Designing a Minibinder for a Lysobacter TonB C-Terminal Domain

The target is a TonB C-terminal domain-containing protein from Lysobacter, and the sequence used here may be just one domain of it. Its binding site consists of a helical surface, a strand near the C-terminus and the neighbouring loops. The binder is a 65-residue miniprotein.

Target sequence: MKTLLLCSTLLACNAAIAAPDFDARITAAKAAVATRPGFIYDTAMVPAIHHALVPCVPKGNDPARGGDFVLVADVDRSGRASNIDVRPASPLARCFARTFAALTLRPPPLVPGQARYPVVVEMLTKP

Starting binder sequence: GKKLIYRIKKKPVPLTKEDFEEIKRIIKEDFKRLGYDVSNYDVTFHLDKNGNVYEVISNLDEVEQ

Predicted complex (target, then binder):
Amino acid sequence: MKTLLLCSTLLACNAAIAAPDFDARITAAKAAVATRPGFIYDTAMVPAIHHALVPCVPKGNDPARGGDFVLVADVDRSGRASNIDVRPASPLARCFARTFAALTLRPPPLVPGQARYPVVVEMLTKP
Amino acid sequence: GKKLIYRIKKKPVPLTKEDFEEIKRIIKEDFKRLGYDVSNYDVTFHLDKNGNVYEVISNLDEVEQ
């Protein structure tokens, strides 16, 4: 019976409002990156991010959909991503979310008792 | 053509020269494992006035399969 979880969810969901889970996840991921192991892990993710993005960008074309997006995800001990969300959900961002979900990343620097590591990817377009 | 830039604005984290070399080695190793040609690749680190990294930039045009 998961009654305790429901009660906790109700308290957390009382909507004082408008603070979406997305921003809280960005904050958590940036805190993780502010440590030395987290900084190294995040910076070393470049090849995986590049690999996931390549099939989403036609050769020689602007991604067309204007650019910038932010992805958040949780990465488990085996390097698999879950709970993936993107904002704004442009065609490029949705494609990247799918290809990112298919990656096996390096194991994240989990601390004892932590099952999932928060990740943020901030993607910018430039001419 | 246009390029996509992966960027994290971070609280500065001091890294040693050995840390930068390890990051470069990991990135080149992983690109190579994924089948990319990395002979022209380099990672751009943006440093503050104290030498702490606050931004890392890579672009798609520098890495080919």

All structures and effects on binding described here are computed, and none is measured. Each design introduces one or more swaps into the best binder so far, called the incumbent, and is compared with it. Swaps are always in the binder, and the starting sequence is the first incumbent.

Design 1. Asn59His changes a loop residue that has no steady contact with the target. Evaluating the swap suggests essentially unchanged binding, so the incumbent stays. Histidine also finds no lasting partner, which probably explains the indifference, although some contacts shift along the binder's first strand.

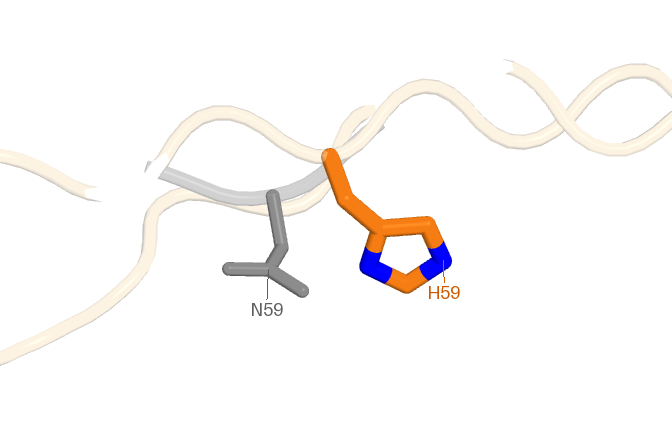
Asn59His, with no target residue near enough to draw; close-ups show old side chains in gray, new ones in orange and target residues in blue. Only one of the repeated predictions is pictured each time, with dashes for its possible hydrogen bonds; a bond that most other predictions lack is treated as absent in the text.

Design 2. Ile27Tyr replaces a residue of the binder's helix that rests against target Pro47. The prediction is a binder on par with the incumbent, and the swap is not kept. Tyrosine spreads across target Thr43, Ala44, Val46 and Pro47 and hydrogen bonds to the Thr43 backbone. Binder Ile8, Ile23 and Phe31 lose contacts, however, which may cancel the gain.

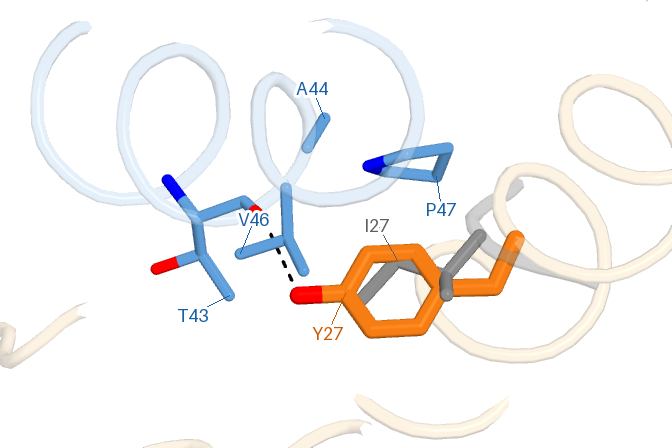
Ile27Tyr with target Thr43, Ala44, Val46 and Pro47.

Design 3. Tyr6Pro alters the first strand, where tyrosine hydrogen bonds to target Asp42 and lies against Val46, Ile49 and Val121. If we introduce it, we expect tighter binding, and this design becomes the incumbent. Proline gives up the hydrogen bond and sits against target Ile49 and Met123. A compact, rigid residue may fit better between the target's helix and strand, though the contacts alone do not explain the gain.

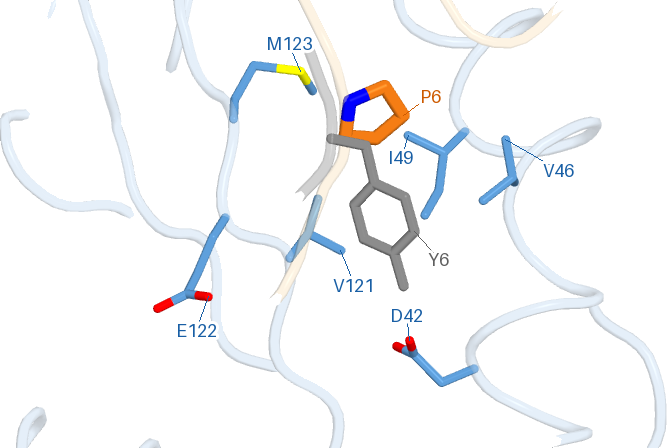
Tyr6Pro with target Asp42, Val46, Ile49, Val121, Glu122 and Met123.

Design 4. Lys3Asn, Lys11Arg, Tyr54Thr and Glu62Arg come together. Binder Lys3 makes a backbone hydrogen bond with target Lys126, and Lys11 touches target Ala34. Tyr54 and Glu62 only graze target Phe39 and His50, respectively. The predicted consequence is weakened binding, and the incumbent stands. Asn3 keeps the backbone bond and Arg62 stays peripheral, while Arg11 and Thr54 have no steady partners. The loss cannot be assigned to one swap.

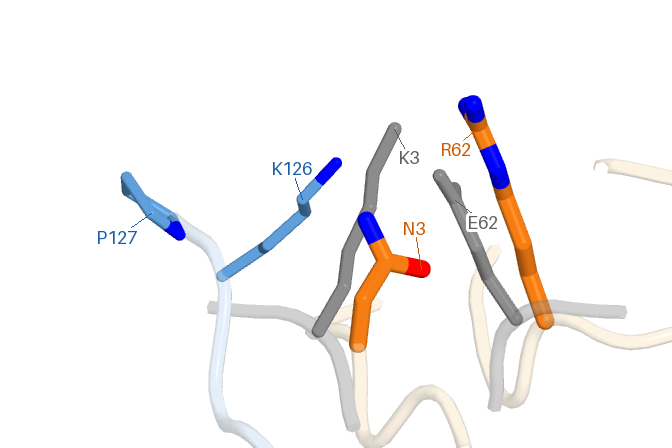
Lys3Asn and Glu62Arg with target Lys126 and Pro127.

Design 5. The binder is altered by Pro14Arg, at a loop position that just brushes target Arg36. Its modelled grip stays about as it was, and the incumbent remains. The arginine is equally marginal to the interface, so its positive charge probably lies too far from the target's arginine to matter much.

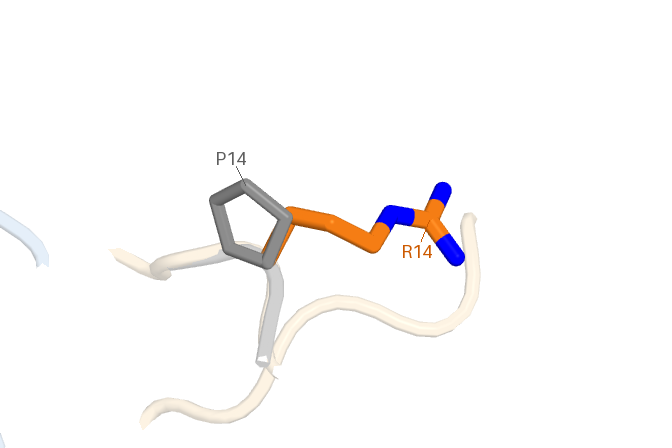
Pro14Arg, with no target residue close enough to be drawn.

Design 6. Leu34Asp replaces a leucine in the binder's helix that covers target Pro47 and His51. Evaluation suggests far poorer binding, and the swap is dropped. The variant cannot be placed reliably on the target, so its contacts are unknown. A likely cause is that aspartate removes nonpolar surface and brings a charge that is costly to shield from water.

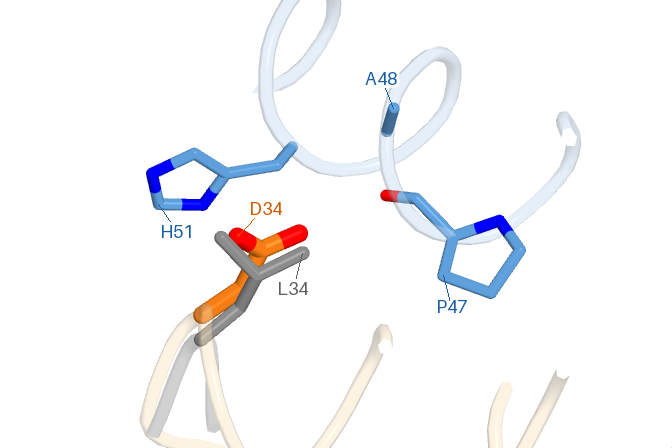
Leu34Asp, laid onto the incumbent's pose, with target Pro47, Ala48 and His51.

Design 7. Val13Phe enlarges a loop residue that touches target Ala34 and Phe39. The result is predicted to be a poorer binder than the incumbent, which is retained. The ring keeps both partners and adds target Thr35 and Arg36, but binder Lys11 loses target Ala34, and Leu4 and Ile8 lose contacts with the target's strand. The extra bulk may disturb the seating of the whole segment.

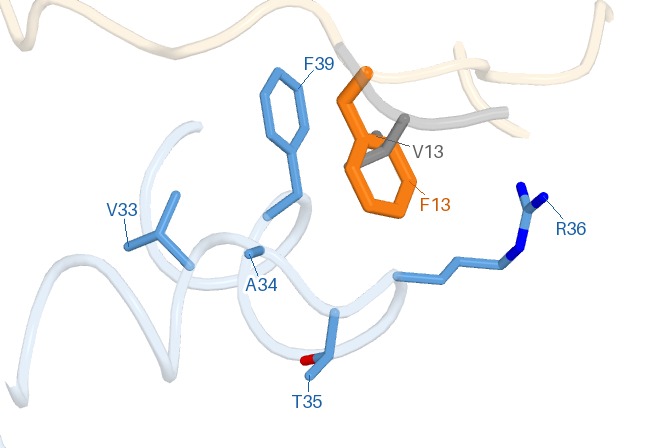
Val13Phe with target Val33, Ala34, Thr35, Arg36 and Phe39.

Design 8. The swaps are Lys3Thr, Leu4Lys, Lys10Ala and Val53Thr. Binder Lys3 pairs with the target's strand, and Leu4 nestles among target Leu53, Ala64, Leu92, Met123 and Thr125. Binder Lys10 forms a salt bridge with target Asp42 and, like binder Val53, touches target Phe39. With these changes we expect much looser binding, so none is kept. The pose shifts, Lys4 has no steady contact, and the salt bridge disappears along with the backbone bonds to target Leu124 and Lys126. Putting a charge at a hydrophobic pocket is a plausible cause, but it is not tested alone.

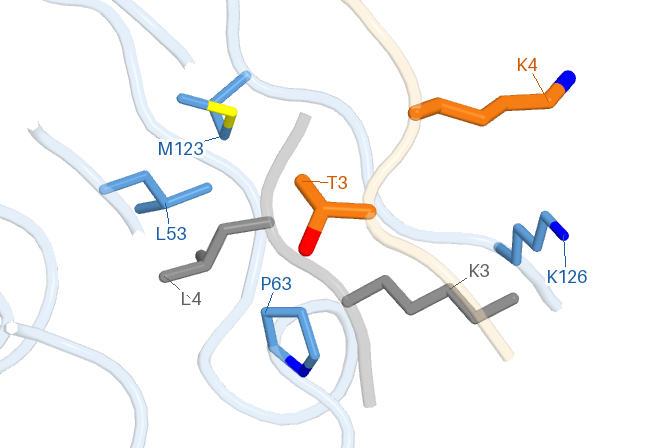
Leu4Lys and Lys3Thr, with the old binder laid onto the new pose, beside target Leu53, Pro63, Met123 and Lys126.

Design 9. Leu15Val shortens a loop side chain that contacts target Phe39 and Ile40. The computed consequence is weakened binding, and leucine stays. Valine still meets Phe39 but no longer Ile40, which suggests that leucine's reach helps it cover this hydrophobic patch.

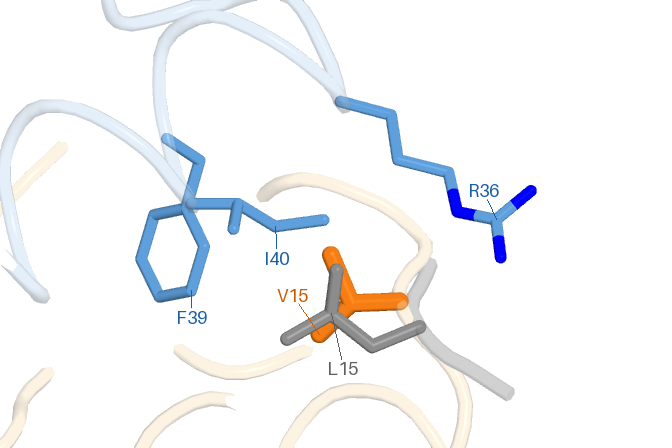
Leu15Val with target Arg36, Phe39 and Ile40.

Design 10. The binder is altered by Lys2Asn, Leu4Val, Ile8Val and Lys11Glu. Binder Lys2 touches target Thr125, Leu4 occupies the pocket, Ile8 meets target Lys30, Asp42 and Val120, and Lys11 touches target Ala34. The predicted grip is loosened, and the incumbent holds. Glu11 keeps its contact, but Asn2 and Val8 only skim the surface. Val4 gains target Val57 while losing Ala64 and Leu92. Shorter side chains may fill the site less well, although their separate effects are unknown.

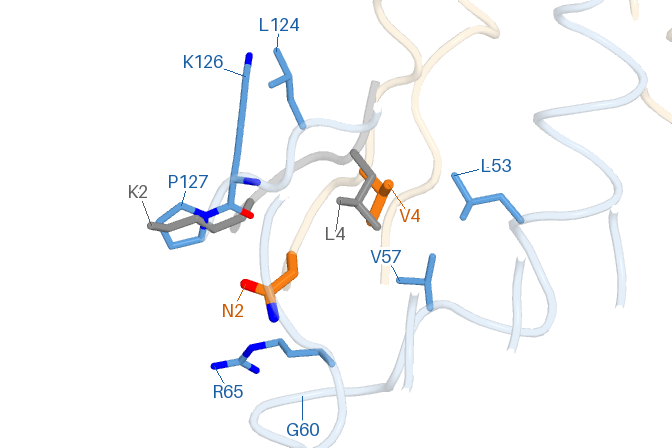
Leu4Val and Lys2Asn with target Leu53, Val57, Gly60, Arg65, Leu124, Lys126 and Pro127.

Design 11. Lys2Pro, Ile27Phe, Leu34Asp and Tyr36Ile are combined. Binder Lys2 touches target Thr125, while Ile27, Leu34 and Tyr36 line the target's helix from Thr43 to His51, with Tyr36 hydrogen bonding to His51. Evaluation suggests far poorer binding, and the set is discarded. Pro2 keeps its contact and Phe27 adds target Val46, but Asp34 loses target Pro47 and Ile36 loses His51. Leu34Asp is the leading suspect, since it causes a large predicted loss by itself in design 6.

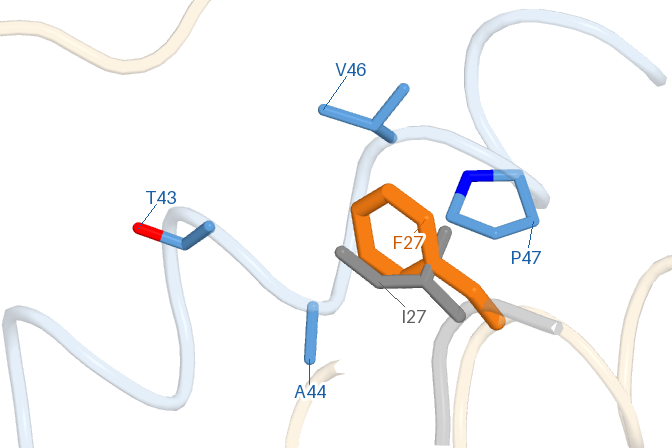
Ile27Phe with target Thr43, Ala44, Val46 and Pro47.

Design 12. Leu60Tyr changes a loop residue whose backbone hydrogen bonds to target His50. The model indicates a poorer binder than the incumbent, so the swap is left behind. Tyrosine lies against His50 without that bond, and binder Asp61 loses touch with target Val46. In this setting, the ring may shift the loop into a less favorable position.

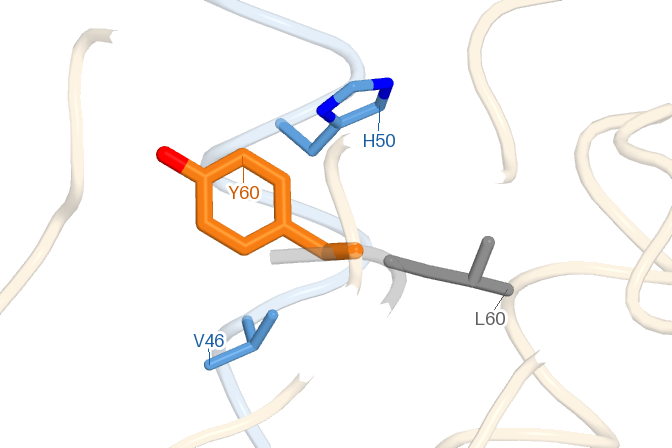
Leu60Tyr with target Val46 and His50.

Design 13. The swaps are Lys2Leu, Leu4Met, Ile5Arg and Leu47Glu. Binder Lys2 touches target Thr125, and Leu4 sits in the pocket. Ile5 makes a backbone bond with target Leu124 and leans on Lys126, while Leu47 has no steady target contact. If we introduce all four, we expect tighter binding, and this design becomes the incumbent. Leu2 adds target Val57 and Pro58, and Met4 reaches target Val57 and Phe69 while retaining most of the pocket contacts. Arg5 keeps the backbone bond, Glu47 stays out of the interface, and binder Arg7 gains a salt bridge to target Glu122. Fuller hydrophobic coverage and the new ion pair may both help, but the credit belongs to the set.

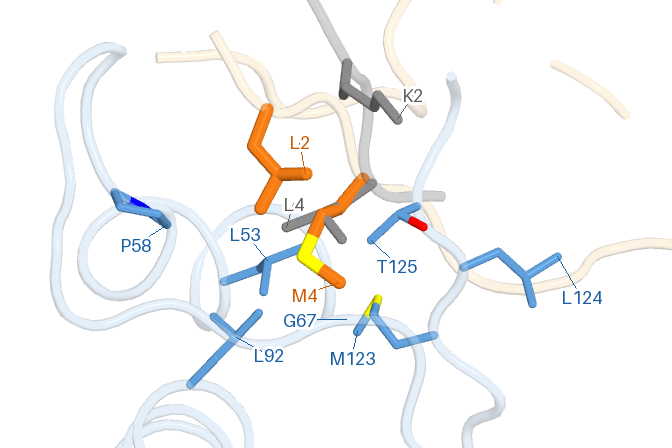
Leu4Met and Lys2Leu with target Leu53, Pro58, Gly67, Leu92, Met123, Leu124 and Thr125.

Design 14. Tyr54Trp enlarges a residue in the binder's third strand that only grazes target Phe39. The predicted consequence is weakened binding, and tyrosine stays. Tryptophan makes no steady contact, and the salt bridge from binder Arg7 to target Glu122 is lost. The effect appears indirect, and the local contacts do not explain it.

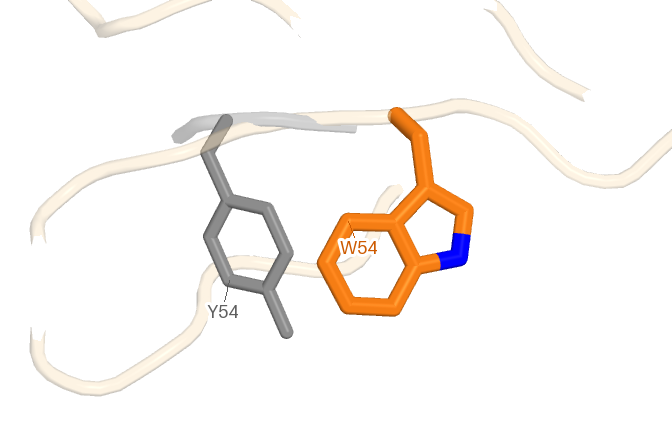
Tyr54Trp, with the old binder laid onto the new pose and no target residue near enough to draw.

Design 15. The binder is altered by Pro6Asp, Leu15Ile, Asp19Tyr and Val63Glu. Binder Pro6 touches target Ile49, Leu15 covers target Phe39 and Ile40, and Asp19 forms a salt bridge with target Arg36. Val63 lies against target His50, Leu53, Val54 and Val57. The modelled grip is greatly loosened, and the incumbent remains. No trustworthy arrangement of the complex emerges. Placing acids against nonpolar surfaces and removing a salt bridge could each contribute.

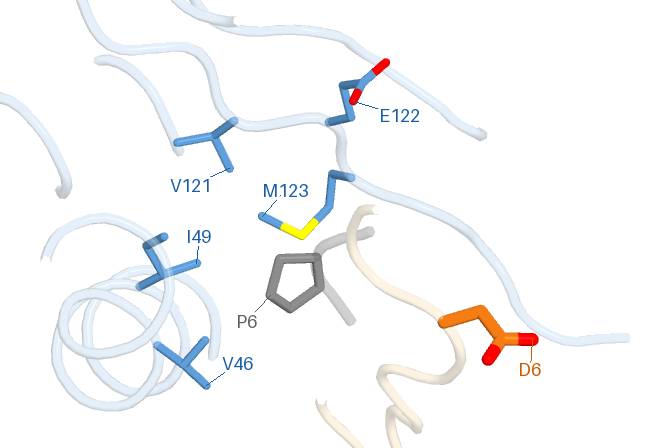
Pro6Asp, laid onto the incumbent's pose, with target Val46, Ile49, Val121, Glu122 and Met123.

Design 16. Ile27Leu rearranges the branching of a helix side chain that rests on target Pro47. Evaluation suggests better binding, and this design becomes the incumbent. Leucine touches target Thr43 as well as Pro47, and binder Pro6 gains contact with target Val46. Leucine generally suits helices better than isoleucine does, and it may fit here without the losses nearby that accompany tyrosine in design 2.

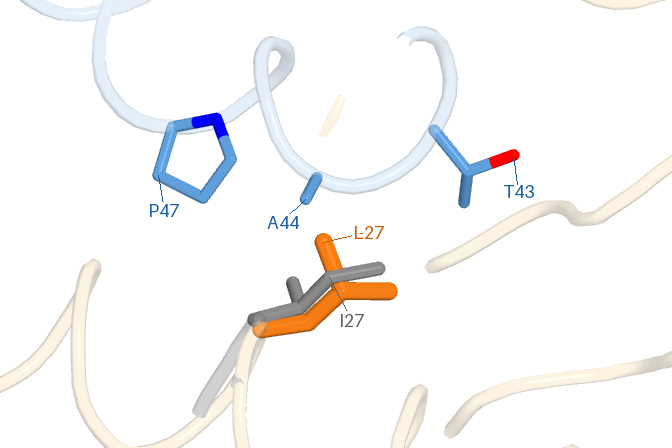
Ile27Leu with target Thr43, Ala44 and Pro47.

Design 17. Leu15Ser, Asp19Asn, Ile26Ala and Asp61Ala are made together. Binder Leu15 covers target Phe39 and Ile40, Asp19 pairs with target Arg36, Ile26 touches target Ala44 and Arg106, and the Asp61 backbone bonds to target His50. The prediction is a far poorer binder than the incumbent, and all four are dropped. Ser15, Asn19 and Ala61 make only glancing contacts, and Ala26 has no steady partner. The combined loss of hydrophobic cover and polar bonds probably accounts for the decline.

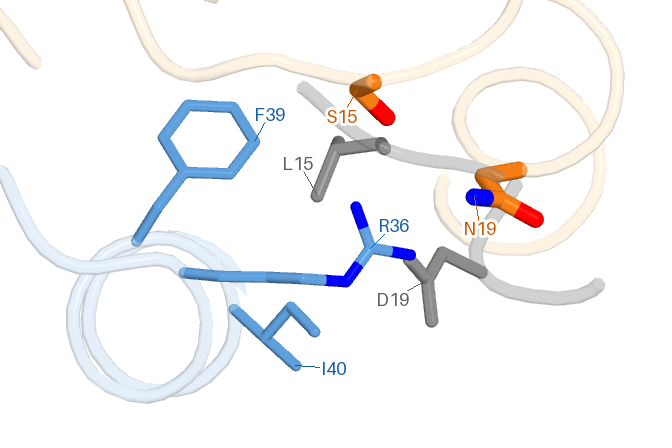
Leu15Ser and Asp19Asn with target Arg36, Phe39 and Ile40.

Design 18. The swaps are Leu27Glu, Glu29Asp, Glu55Lys and Asp61Glu. Binder Leu27 lies on target Thr43 and Pro47, Glu29 and Glu55 brush target Arg106 and Phe39, respectively, and the Asp61 backbone bonds to target His50. With these changes we expect much looser binding, so the incumbent stands. The pose shifts, and Glu27 retains only Pro47. Lys55 reaches target Thr43 and Val46, while Asp29 and Glu61 lack steady contacts. A charge beside target Pro47 may be costly, as in design 6, but no swap is isolated.

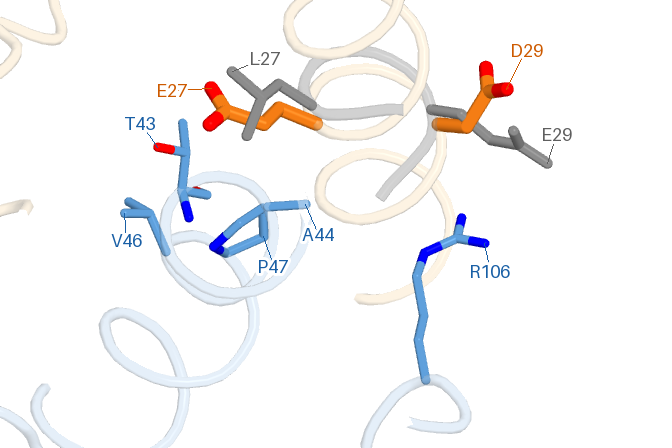
Leu27Glu and Glu29Asp with target Thr43, Ala44, Val46, Pro47 and Arg106.

Design 19. Tyr36Leu, Glu55Asp, Leu60Tyr and Asp61Ile are combined. Binder Tyr36 lies against target His50 and His51 and hydrogen bonds to the latter. Glu55 grazes target Phe39, and the backbones of Leu60 and Asp61 bond to target His50. The computed consequence is preserved binding, and the incumbent stays. Those hydrogen bonds disappear and binder Met4 loses part of its pocket. However, Leu36 meets target Pro47 and His50, Tyr60 moves onto target Leu124, Thr125 and Lys126, and binder Glu29 pairs with target Arg106. Gains appear to offset losses, and the contrast with design 12 suggests that the effect of Tyr60 depends on its surroundings.

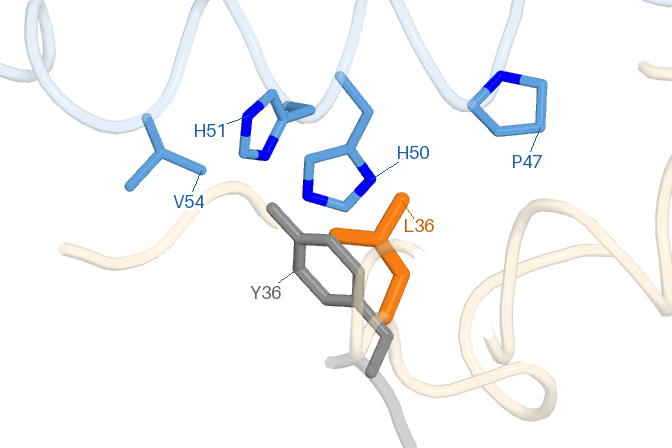
Tyr36Leu with target Pro47, His50, His51 and Val54.

The best binder overall is design 16, which carries Lys2Leu, Leu4Met, Ile5Arg, Tyr6Pro, Ile27Leu and Leu47Glu. It is predicted to bind far better than the starting sequence, and its interface is modelled with confidence.

Final binder sequence: GLKMRPRIKKKPVPLTKEDFEEIKRILKEDFKRLGYDVSNYDVTFHEDKNGNVYEVISNLDEVEQ

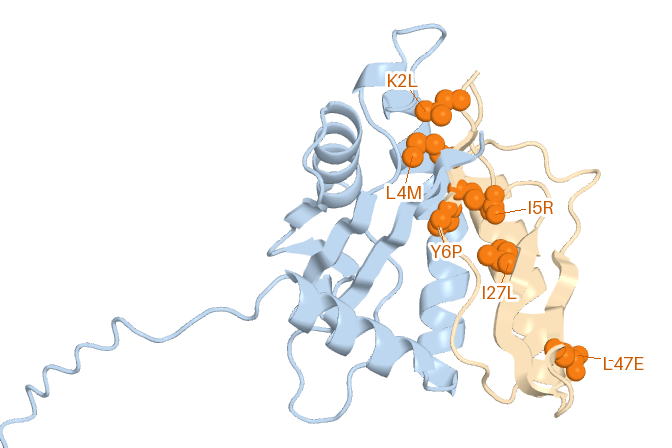
The final complex, with the target in pale blue, the binder in pale orange and the side chains that differ from the start as orange spheres.

For this target, the predictions favor a binder that pairs with its strand and covers its helical face with well-fitted nonpolar side chains. Binder residues 3, 5 and 7 supply backbone hydrogen bonds to target Lys126, Leu124 and Glu122. Beside them, the favored combination has leucine at position 2 and methionine at position 4, the latter in the pocket formed by target Leu53, Phe69, Leu92 and Met123. Compact proline is preferred to tyrosine at position 6.

Along the target's helical face, the predictions favor valine at binder position 13 and leucine at 15 over target Phe39, and leucines at 27 and 34 around target Pro47. Binder Phe31, Tyr36 and Val63 extend this cover across target His50. Salt bridges border it, joining binder Arg7, Lys10, Asp19 and Asp30 to target Glu122, Asp42, Arg36 and Arg106, respectively, though none is tested alone. Binder positions 14 and 59 tolerate the swaps tried.

The clearest thing to avoid is aspartate at binder position 34. Charges at 4, 6, 27 and 63 are also suspect, on the weaker evidence of combined swaps. The predictions likewise disfavor shortening Leu15 and enlarging Val13 or Tyr54, and a larger side chain that touches more of the target does not necessarily improve modelled binding.